# Substitutions in an antibody Fv against a Truepera DUF1425 protein

The target was a DUF1425 domain-containing protein from Truepera sp., possibly just one domain of it.

Target sequence: MPLAISRTLAGLALLALSSCAFTYLPLIPEARTLPPSLDLRGSVGLIQDGDSLALHLTLREVPAADWLAVQWYDPNNRIVASESIWLDPSSAGATRVLFLPAEATWQPGLWRAVVSFQGQVVRQFSLAVEAG

The site combined β-strands bearing hydrophobic side chains with loops bearing acidic ones. The binding effects and structures described here were all predicted, and none was measured.

Starting Fv: VH: QVQLQQSDAELVKPGASVKISCKASGYTFTSYRMHWVKQKPEQGLEWIGYIVVGTGDTKYNEKFKGKATLTADKSSSTAYMQLNSLTSEDSAVYFCKMRPPFYWGQGTTLTVSS VL: DIVMTQSQKFMSTSLGNRVSVTCKASQNIGTGVAWFQQKPGQSPKTLIYSASFRLSGVPDRFTGSGSGTDFTLTINNVQSEDLAEYFCQQLRRLPYTFGGGTKLEIK

Modelled complex:
Amino acid sequence: MPLAISRTLAGLALLALSSCAFTYLPLIPEARTLPPSLDLRGSVGLIQDGDSLALHLTLREVPAADWLAVQWYDPNNRIVASESIWLDPSSAGATRVLFLPAEATWQPGLWRAVVSFQGQVVRQFSLAVEAG
Amino acid sequence: QVQLQQSDAELVKPGASVKISCKASGYTFTSYRMHWVKQKPEQGLEWIGYIVVGTGDTKYNEKFKGKATLTADKSSSTAYMQLNSLTSEDSAVYFCKMRPPFYWGQGTTLTVSS
Amino acid sequence: DIVMTQSQKFMSTSLGNRVSVTCKASQNIGTGVAWFQQKPGQSPKTLIYSASFRLSGVPDRFTGSGSGTDFTLTINNVQSEDLAEYFCQQLRRLPYTFGGGTKLEIK
Repeated sequence: MPLAISRTLAGLALLALSSCAFTYLPLIPEARTLPPSLDLRGSVGLIQDGDSLALHLTLREVPAADWLAVQWYDPNNRIVASESIWLDPSSAGATRVLFLPAEATWQPGLWRAVVSFQGQVVRQFSLAVEAG
Repeated sequence: QVQLQQSDAELVKPGASVKISCKASGYTFTSYRMHWVKQKPEQGLEWIGYIVVGTGDTKYNEKFKGKATLTADKSSSTAYMQLNSLTSEDSAVYFCKMRPPFYWGQGTTLTVSS
Repeated sequence: DIVMTQSQKFMSTSLGNRVSVTCKASQNIGTGVAWFQQKPGQSPKTLIYSASFRLSGVPDRFTGSGSGTDFTLTINNVQSEDLAEYFCQQLRRLPYTFGGGTKLEIK
């Protein structure tokens, strides 16, 4: 069937959460109205934990049940890992901790964790990691 | 539920070698590092090293280089520590632990006695 | 190597009291400390990581604090099941060294 563009875009949007193409997905029109978003104010963010990183998120408000996605960027600005956790409004008040997976090549420099919810980047955390 | 199941206690003679196993379940084995720790009652806890189980890469405490060798078998989700040239100073309880600092195996008691 | 010193080898207290177990690093380690509980004949159990973050399932009467070189594990409202030995470990720099331990007794 030659009508693959819509299905491909929907499929690519989900696949892009696992790839470098995430930042090129078009924003959904309702983002212009700025619907209630996941509230991460007061989060500690990235902490160096030995030769690994821990991302500490404080969930102040969770507006709907959906997946929170985290993409890990290394100092060369490459996505080296992606993770998702399920949230719902009852998750509000909780702290969530995610660790950089061991398959990521550890190196000093600027690391980033990009947090998305409902297809929208909510927050970016960064840490300049020192050589041990 | 995450579980680290270690092999049974060992009684061995000086000069021998022993291989302690740590079988992991309840998580993706290759996603995390496996650490090993030695405990003697009067000397406390000592970090031996870790293995990146997906790649085989290792880091050792200098005190245990040449004494301990860390390996892993991805197909059985099992990490191993071999201890060589055993002496009475190697008598201890040995733990595997997943990811600093979260989960510990039940421990394997090693007794080196003539 | 970074030396982790727990100057109190033994502590004694009564049920319901508050106790503080201290740990000092020989150099600045930021918040790179974990705390463990070990009961006789058992493996250690992790309580706190990154100085202050309590693991799921650990009672909220356990709190961790400190940064740099001085770290504290505080146990509020001590319970009978808190009879154990408590260790710190630094996780900032290889090798990941442990404190000598503090044994808590309950009168």

Numbering runs sequentially along each chain. Binder residues carry VH or VL, and residues without a chain label belong to the target.

In the starting model, VH Arg33, VH Tyr50 and VL Tyr96 converged on Asp51, while VL Arg92 reached Gln48 and Glu130. VH Phe102, VL Tyr49 and VL Phe53 covered the strands around Ile47, His56 and Phe99. Each variant was compared with the baseline, the best design up to that point.

## VH p.Arg33Ser, VL p.Arg92Gly and VL p.Tyr96Trp

The predicted outcome of these substitutions was a large loss of binding. They removed the salt bridges to Asp51 and Glu130, along with the tyrosine that hydrogen-bonded to Asp51. No reliable pose emerged, but taking so many partners from acidic loops was a plausible cause. The starting design remained the baseline.

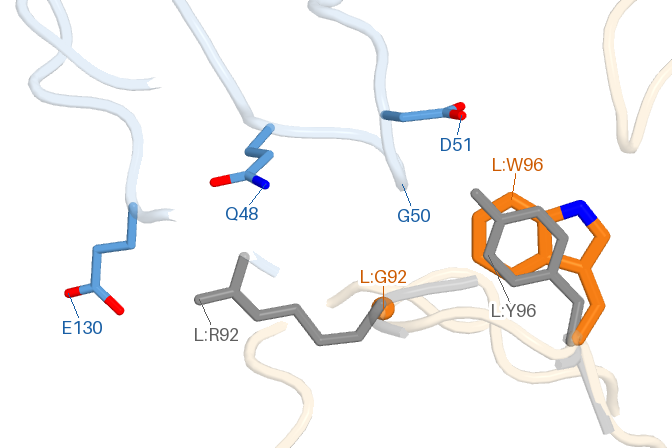
VL p.Tyr96Trp and p.Arg92Gly are overlaid on the starting pose, with old side chains gray, new ones orange, and target Gln48, Gly50, Asp51 and Glu130 blue. The close-ups each come from a single predicted structure, whose polar contacts are dashed; the description keeps to bonds found in a majority of the models.

## VH p.Arg99Lys and VL p.Phe53Met

For this pair, the computed verdict was an improved binder. VH Arg99 had made no consistent contact, whereas the shorter lysine formed a salt bridge from CDR-H3 to Asp49. In CDR-L2, methionine lay against Val44, Ile47 and His56, as phenylalanine had. The new charge pair may have outweighed the loss of the VH Arg33 bridge to Asp51 and the VL Tyr49 contact with Phe99. Both substitutions were carried forward.

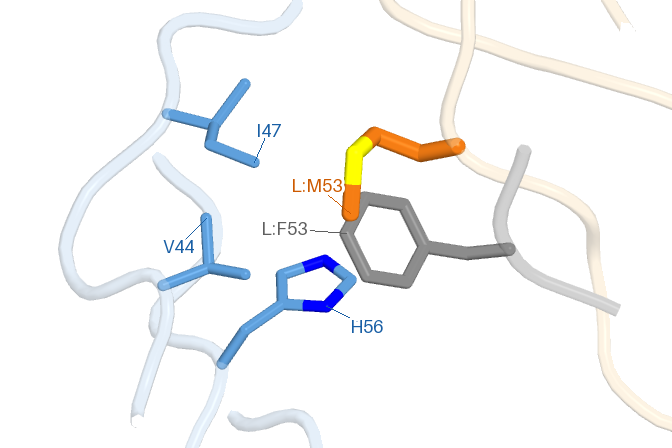
VL p.Phe53Met is shown with target Val44, Ile47 and His56.

## VH p.Tyr50Ala and VH p.Pro100Tyr

These changes gave what was predicted to be a far poorer binder, and they were dropped. Alanine could not supply the CDR-H2 hydrogen bond to Asp51, and tyrosine replaced a compact, rigid CDR-H3 proline resting on Phe99. The Fv could not be placed with confidence, and either change might have been responsible.

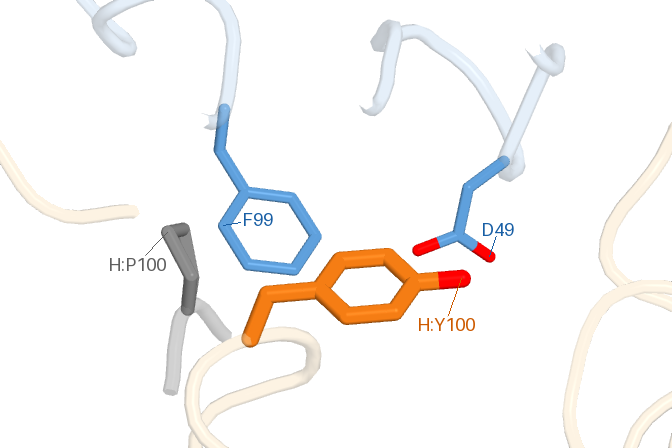
VH p.Pro100Tyr is overlaid on the baseline pose near target Asp49 and Phe99.

## VH p.Lys99Ser, VH p.Pro100Tyr and VL p.Leu91Asp

The modelling pointed to a large loss in affinity for this trio, which was set aside. Serine removed the charge paired with Asp49, and the proline against Phe99 was again replaced. VL Leu91 in CDR-L3 had grazed Asp49 and Gly50, so an aspartate there may have added repulsion, although there was no dependable pose to check.

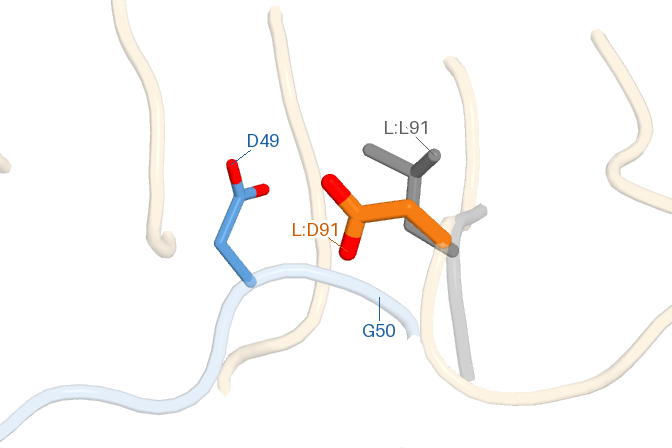
VL p.Leu91Asp is overlaid on the baseline pose beside target Asp49 and Gly50.

## VH p.Phe102Asn, VL p.Ser50Arg and VL p.Tyr96Pro

The computed result was a steep loss of binding, and the baseline stood. The variant gave up the CDR-H3 ring on Phe99 and the CDR-L3 hydrogen bonds to the side chain and backbone of Asp51. It also put a long arginine where serine had only brushed Ile47 and Gln48. With the pose uncertain, both lost contacts and crowding remained possible explanations.

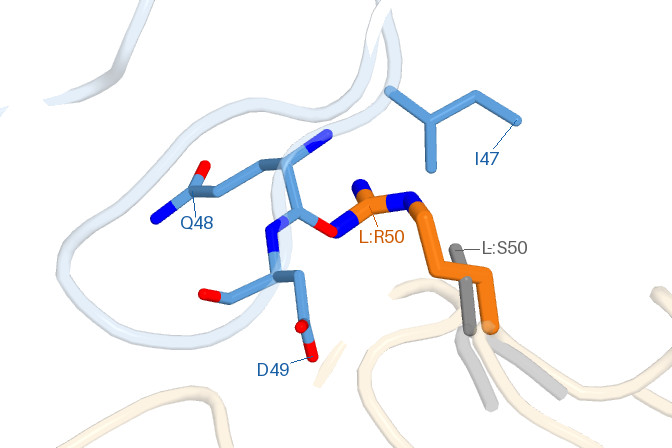
VL p.Ser50Arg is overlaid on the baseline pose near target Ile47, Gln48 and Asp49.

## VH p.Lys99Tyr and VH p.Phe102Asn

The predicted verdict on this pair was an impaired binder, and it was not kept. Tyrosine traded the Asp49 salt bridge for a hydrogen bond to that residue's backbone, while asparagine failed to hold Phe99. The pose shifted, and VH Arg33 and VH Tyr50 lost their hydrogen bonds to Asp51. A neutral hydrogen bond was apparently poor compensation for a charge pair and aromatic packing.

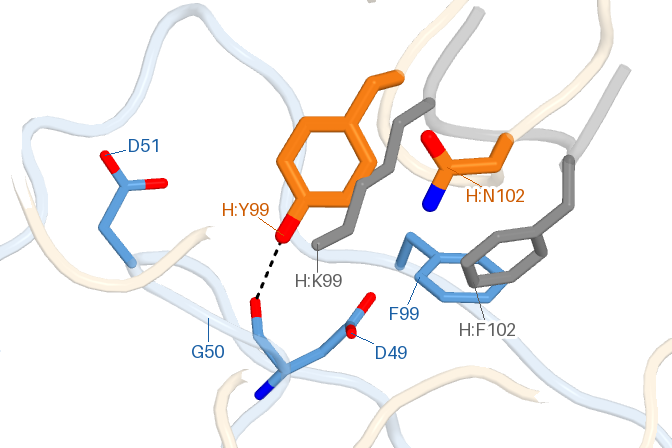
VH p.Lys99Tyr and p.Phe102Asn are shown with target Asp49, Gly50, Asp51 and Phe99.

## VH p.Tyr50Lys and VL p.Tyr49Lys

With these two lysines, the Fv was expected to bind far more poorly, and neither was retained. VH Tyr50 had hydrogen-bonded to Asp51. The framework residue VL Tyr49 had lain against Asp49, Ala54 and His56, hydrogen-bonding to the last. No convincing pose was found, but positive charge near the acids seemed insufficient to replace what the tyrosines provided.

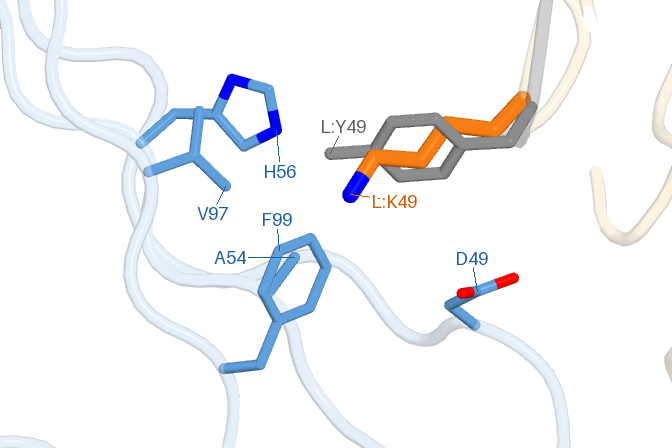
VL p.Tyr49Lys is overlaid on the baseline pose among target Asp49, Ala54, His56, Val97 and Phe99.

## VH p.Pro100Met and VL p.Met53Tyr

This pair read as a large drop in predicted affinity, leaving the baseline unchanged. Losing the proline on Phe99 may have loosened CDR-H3, and a rigid, hydroxyl-bearing ring may have suited Val44, Ile47 and His56 less well than methionine. The model was too uncertain to distinguish these ideas.

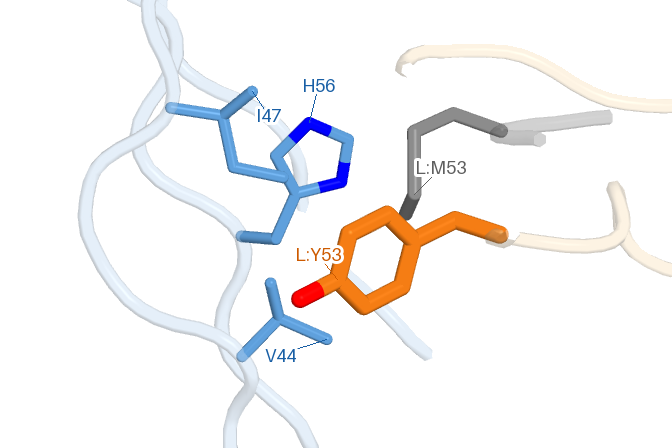
VL p.Met53Tyr is shown with target Val44, Ile47 and His56.

## VH p.Phe29Leu and VL p.Gly32Ser

The outcome of these substitutions was a large predicted gain in binding. In CDR-L1, serine hydrogen-bonded to the backbone of Gln48, where glycine had made no lasting contact. In CDR-H1, leucine gave up only a glancing contact with Glu83.

Elsewhere, VH Ser31 gained packing against Glu103, VH Tyr50 against Asp51, and VL Tyr49 against Val97. In exchange, VL Tyr49 lost its hydrogen bond to His56, VL Met53 left Ile47, and VL Arg93 left Gly132. The serine's bond was an attractive explanation, but the leucine could have acted indirectly through loop shape. Both entered the baseline.

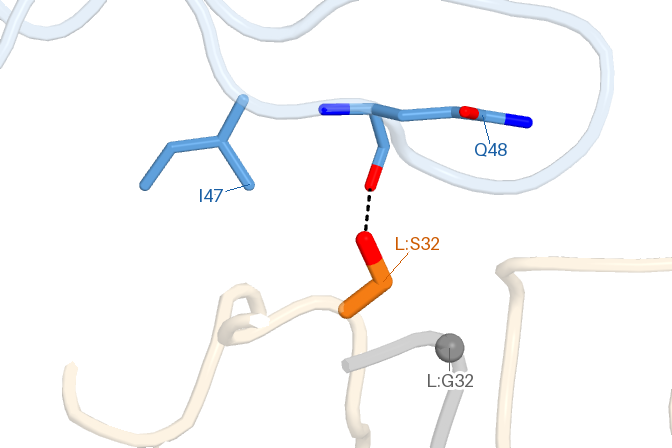
VL p.Gly32Ser is shown with target Ile47 and Gln48.

## VH p.Tyr32Trp, VH p.Lys59Arg and VL p.Ser50Tyr

The computed verdict here was a severely impaired binder, and the variant was discarded. VH Trp32 skimmed Ala102 as tyrosine had, and VH Arg59 preserved the lysine's salt bridge to Asp51. VL Tyr50 kept the serine's contact with Ile47, spread onto Asp49, Ala54 and Phe99, and hydrogen-bonded to Asp49 instead of His56.

The pose shifted, however, costing VH Tyr50 its packing on Asp51, VL Leu91 its contact with Gly50, and VL Tyr96 a hydrogen bond to Asp51. Added bulk may have bought local contacts at the expense of the overall fit.

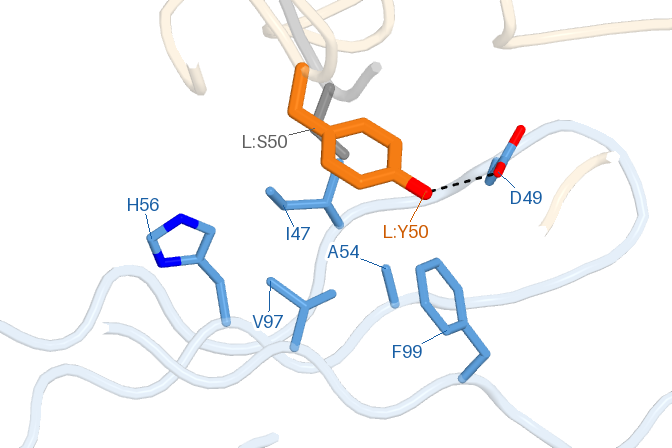
VL p.Ser50Tyr is shown with target Ile47, Asp49, Ala54, His56, Val97 and Phe99.

## VH p.Thr55Arg and VH p.Pro100Ile

This variant was modelled as a poorer binder than the baseline and was not adopted. The CDR-H2 threonine had scarcely reached Glu103, whereas arginine lay against Glu103 and Thr105 and hydrogen-bonded to Thr105 and the Ala102 backbone. Isoleucine still met Phe99. Further hydrogen bonds appeared elsewhere, but packing was lost between VH Val52 and Ala102, VL Leu91 and Asp49, and VL Tyr96 and Asp51. These mixed changes did not clearly explain the decline.

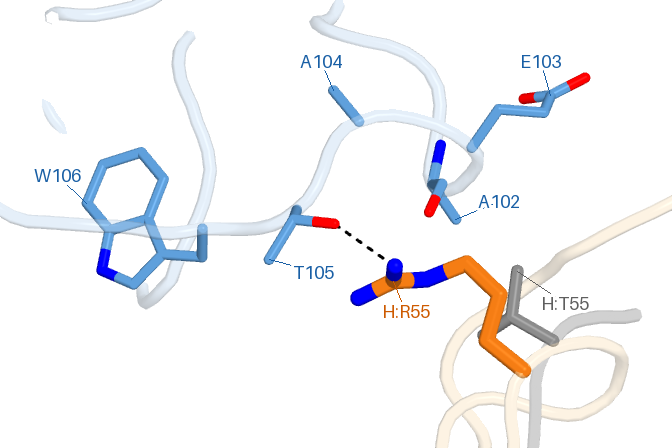
VH p.Thr55Arg is shown with target Ala102, Glu103, Ala104, Thr105 and Trp106.

## VH p.Ser31Asp, VH p.Phe102Ile and VL p.Tyr96Trp

The calculations indicated a large loss in affinity, so none of these was kept. VH Ser31 had nestled against Ala102 and Glu103, and aspartate brought a negative charge close to that glutamate. Isoleucine did not maintain the contact with Phe99. Tryptophan still covered Gly50 and Asp51 and reached Trp106, but lacked the tyrosine's hydrogen bonds. VH Tyr50 also lost its bond to Asp51, and new interactions with that aspartate from VH Arg33 and VH His35 apparently could not compensate.

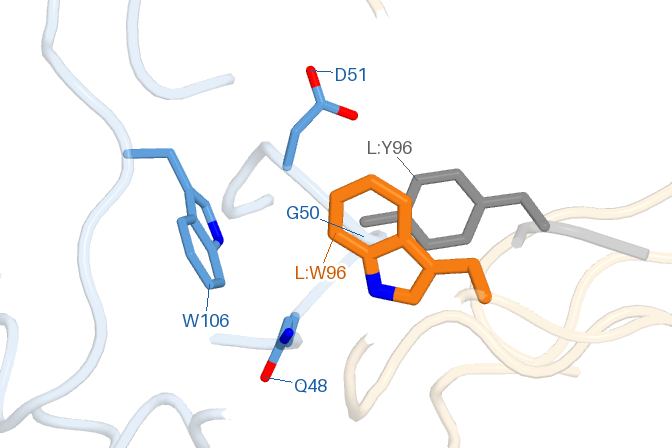
VL p.Tyr96Trp is shown with target Gln48, Gly50, Asp51 and Trp106.

## VH p.Arg33Ile, VH p.Lys99Arg and VL p.Met53Phe

These substitutions produced a large loss of predicted binding, and the baseline held. Isoleucine offered no side-chain donor to replace the arginine's bond to the Asp51 backbone. The other two restored starting residues, replacing the lysine paired with Asp49 and the methionine against His56 and Thr95. No trustworthy pose resulted, though VH Arg99 had also failed to engage Asp49 at the start, suggesting that charge alone was not enough there.

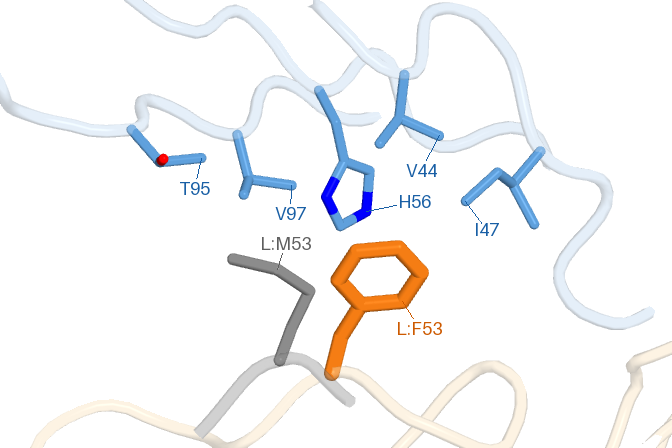
VL p.Met53Phe is shown with target Val44, Ile47, His56, Thr95 and Val97.

## VL p.Arg92Tyr and VL p.Arg93Tyr

For this CDR-L3 pair, the predicted verdict was a greatly impaired binder, and the arginines stayed. VL Arg92 had hydrogen-bonded through its backbone to Gln48, while its replacement only grazed Gln48 and Ala131. VL Tyr93 rested on Gly132, giving up a salt bridge to Glu130 and a bond to the Ala131 backbone. VL Ser50 and VL Leu91 lost contacts too. Neutral rings probably suited the target's acidic C-terminal end less well.

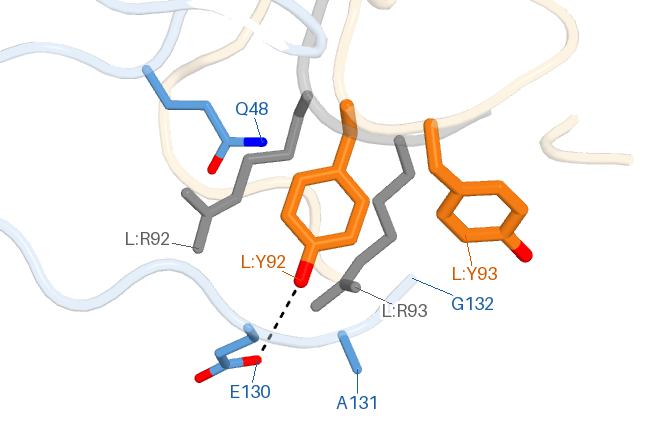
VL p.Arg92Tyr and p.Arg93Tyr are shown with target Gln48, Glu130, Ala131 and Gly132.

## VL p.Tyr49Asn and VL p.Tyr96Lys

This variant was expected to be a far poorer binder and went no further. A small polar asparagine replaced the ring covering Val97 and Phe99, and lysine replaced the tyrosine that lay on Gly50 and hydrogen-bonded to Asp51. The pose was unresolved, but neither new side chain seemed likely to reproduce that packing.

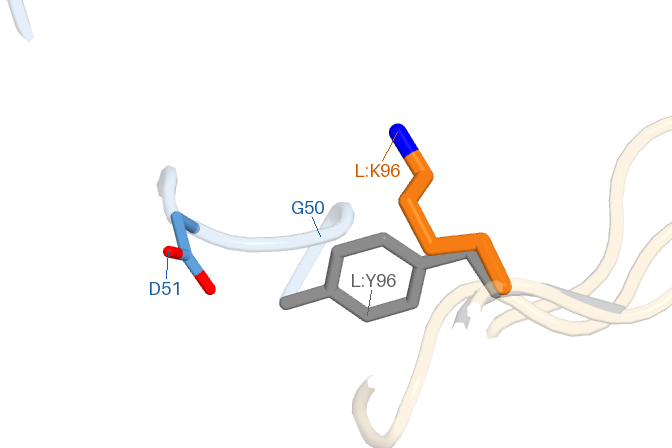
VL p.Tyr96Lys is overlaid on the baseline pose beside target Gly50 and Asp51.

## VH p.Arg33Lys, VL p.Tyr49Leu and VL p.Leu94Ser

This trio read as a gain in predicted affinity. Lysine kept the hydrogen bond to the Asp51 backbone without the arginine's packing. VL Leu49 preserved a hydrophobic contact with Phe99, while VL Met53 took over the contact with Val97. Neither leucine nor serine at VL position 94 engaged the target consistently. The contacts did not readily account for the gain, and all three substitutions were carried forward.

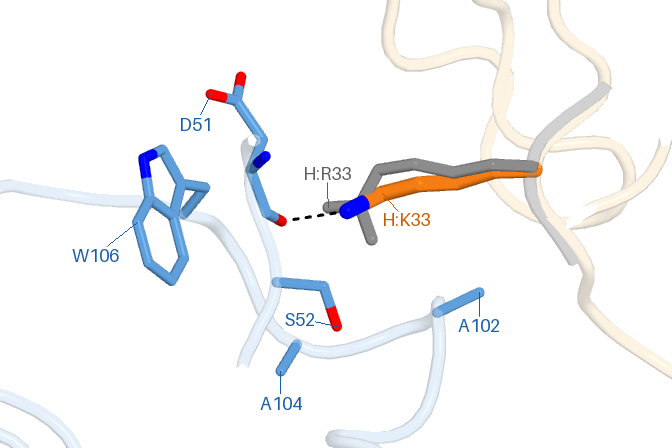
VH p.Arg33Lys is shown with target Asp51, Ser52, Ala102, Ala104 and Trp106.

## VH p.Lys33His and VH p.Thr55Tyr

The computed outcome of this pair was a large loss of binding, and it was rejected. Histidine, shorter and mostly neutral, may have failed to reach the Asp51 backbone, and tyrosine may have been too bulky where threonine met Glu103. There was no reliable pose to confirm either idea.

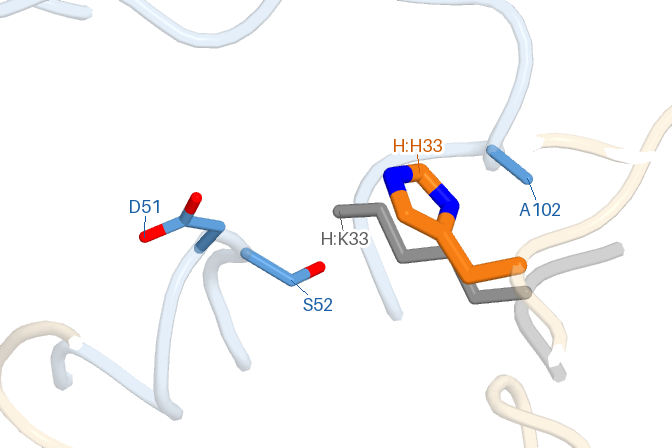
VH p.Lys33His is overlaid on the baseline pose near target Asp51, Ser52 and Ala102.

## The final design and what the predictions favored

The best design combined VH p.Phe29Leu, p.Arg33Lys and p.Arg99Lys with VL p.Gly32Ser, p.Tyr49Leu, p.Phe53Met and p.Leu94Ser. It was predicted to bind far better than the starting Fv, with a confidently modelled interface.

Final Fv: VH: QVQLQQSDAELVKPGASVKISCKASGYTLTSYKMHWVKQKPEQGLEWIGYIVVGTGDTKYNEKFKGKATLTADKSSSTAYMQLNSLTSEDSAVYFCKMKPPFYWGQGTTLTVSS VL: DIVMTQSQKFMSTSLGNRVSVTCKASQNIGTSVAWFQQKPGQSPKTLILSASMRLSGVPDRFTGSGSGTDFTLTINNVQSEDLAEYFCQQLRRSPYTFGGGTKLEIK

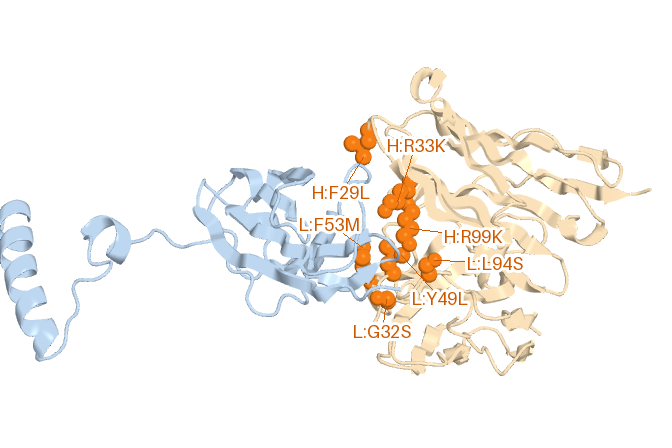
The whole final complex is shown with the target pale blue, the binder pale orange, and side chains that differ from the start as orange spheres.

Because every variant combined substitutions, the preferences at single positions remained inferences. Around the acidic Asp49 to Asp51 stretch, the predictions favored lysines at VH 33, 59 and 99, hydrogen-bonding tyrosines at VH 50 and VL 96, and leucine at VL 91. Toward Gln48 and Glu130, they favored serine at VL 32 and arginines at VL 92 and 93.

Over the strands, they favored hydrophobic side chains: VH Pro100, VH Phe102 and VL Leu49 on Phe99, and VL Met53 on His56 and Val97. Beside these, a small serine at VL 50 fitted against Ile47 and hydrogen-bonded to His56.

The predictions argued against placing acids beside the target's acids, removing the partners of Asp49 or Glu130, replacing the tyrosines on Asp51 or the CDR-H3 residues on Phe99, and enlarging VL 50 or VH 55. Variants that added local contacts while losing packing on the Asp49 to Asp51 stretch fared worse, so the predictions favored preserving that fit first.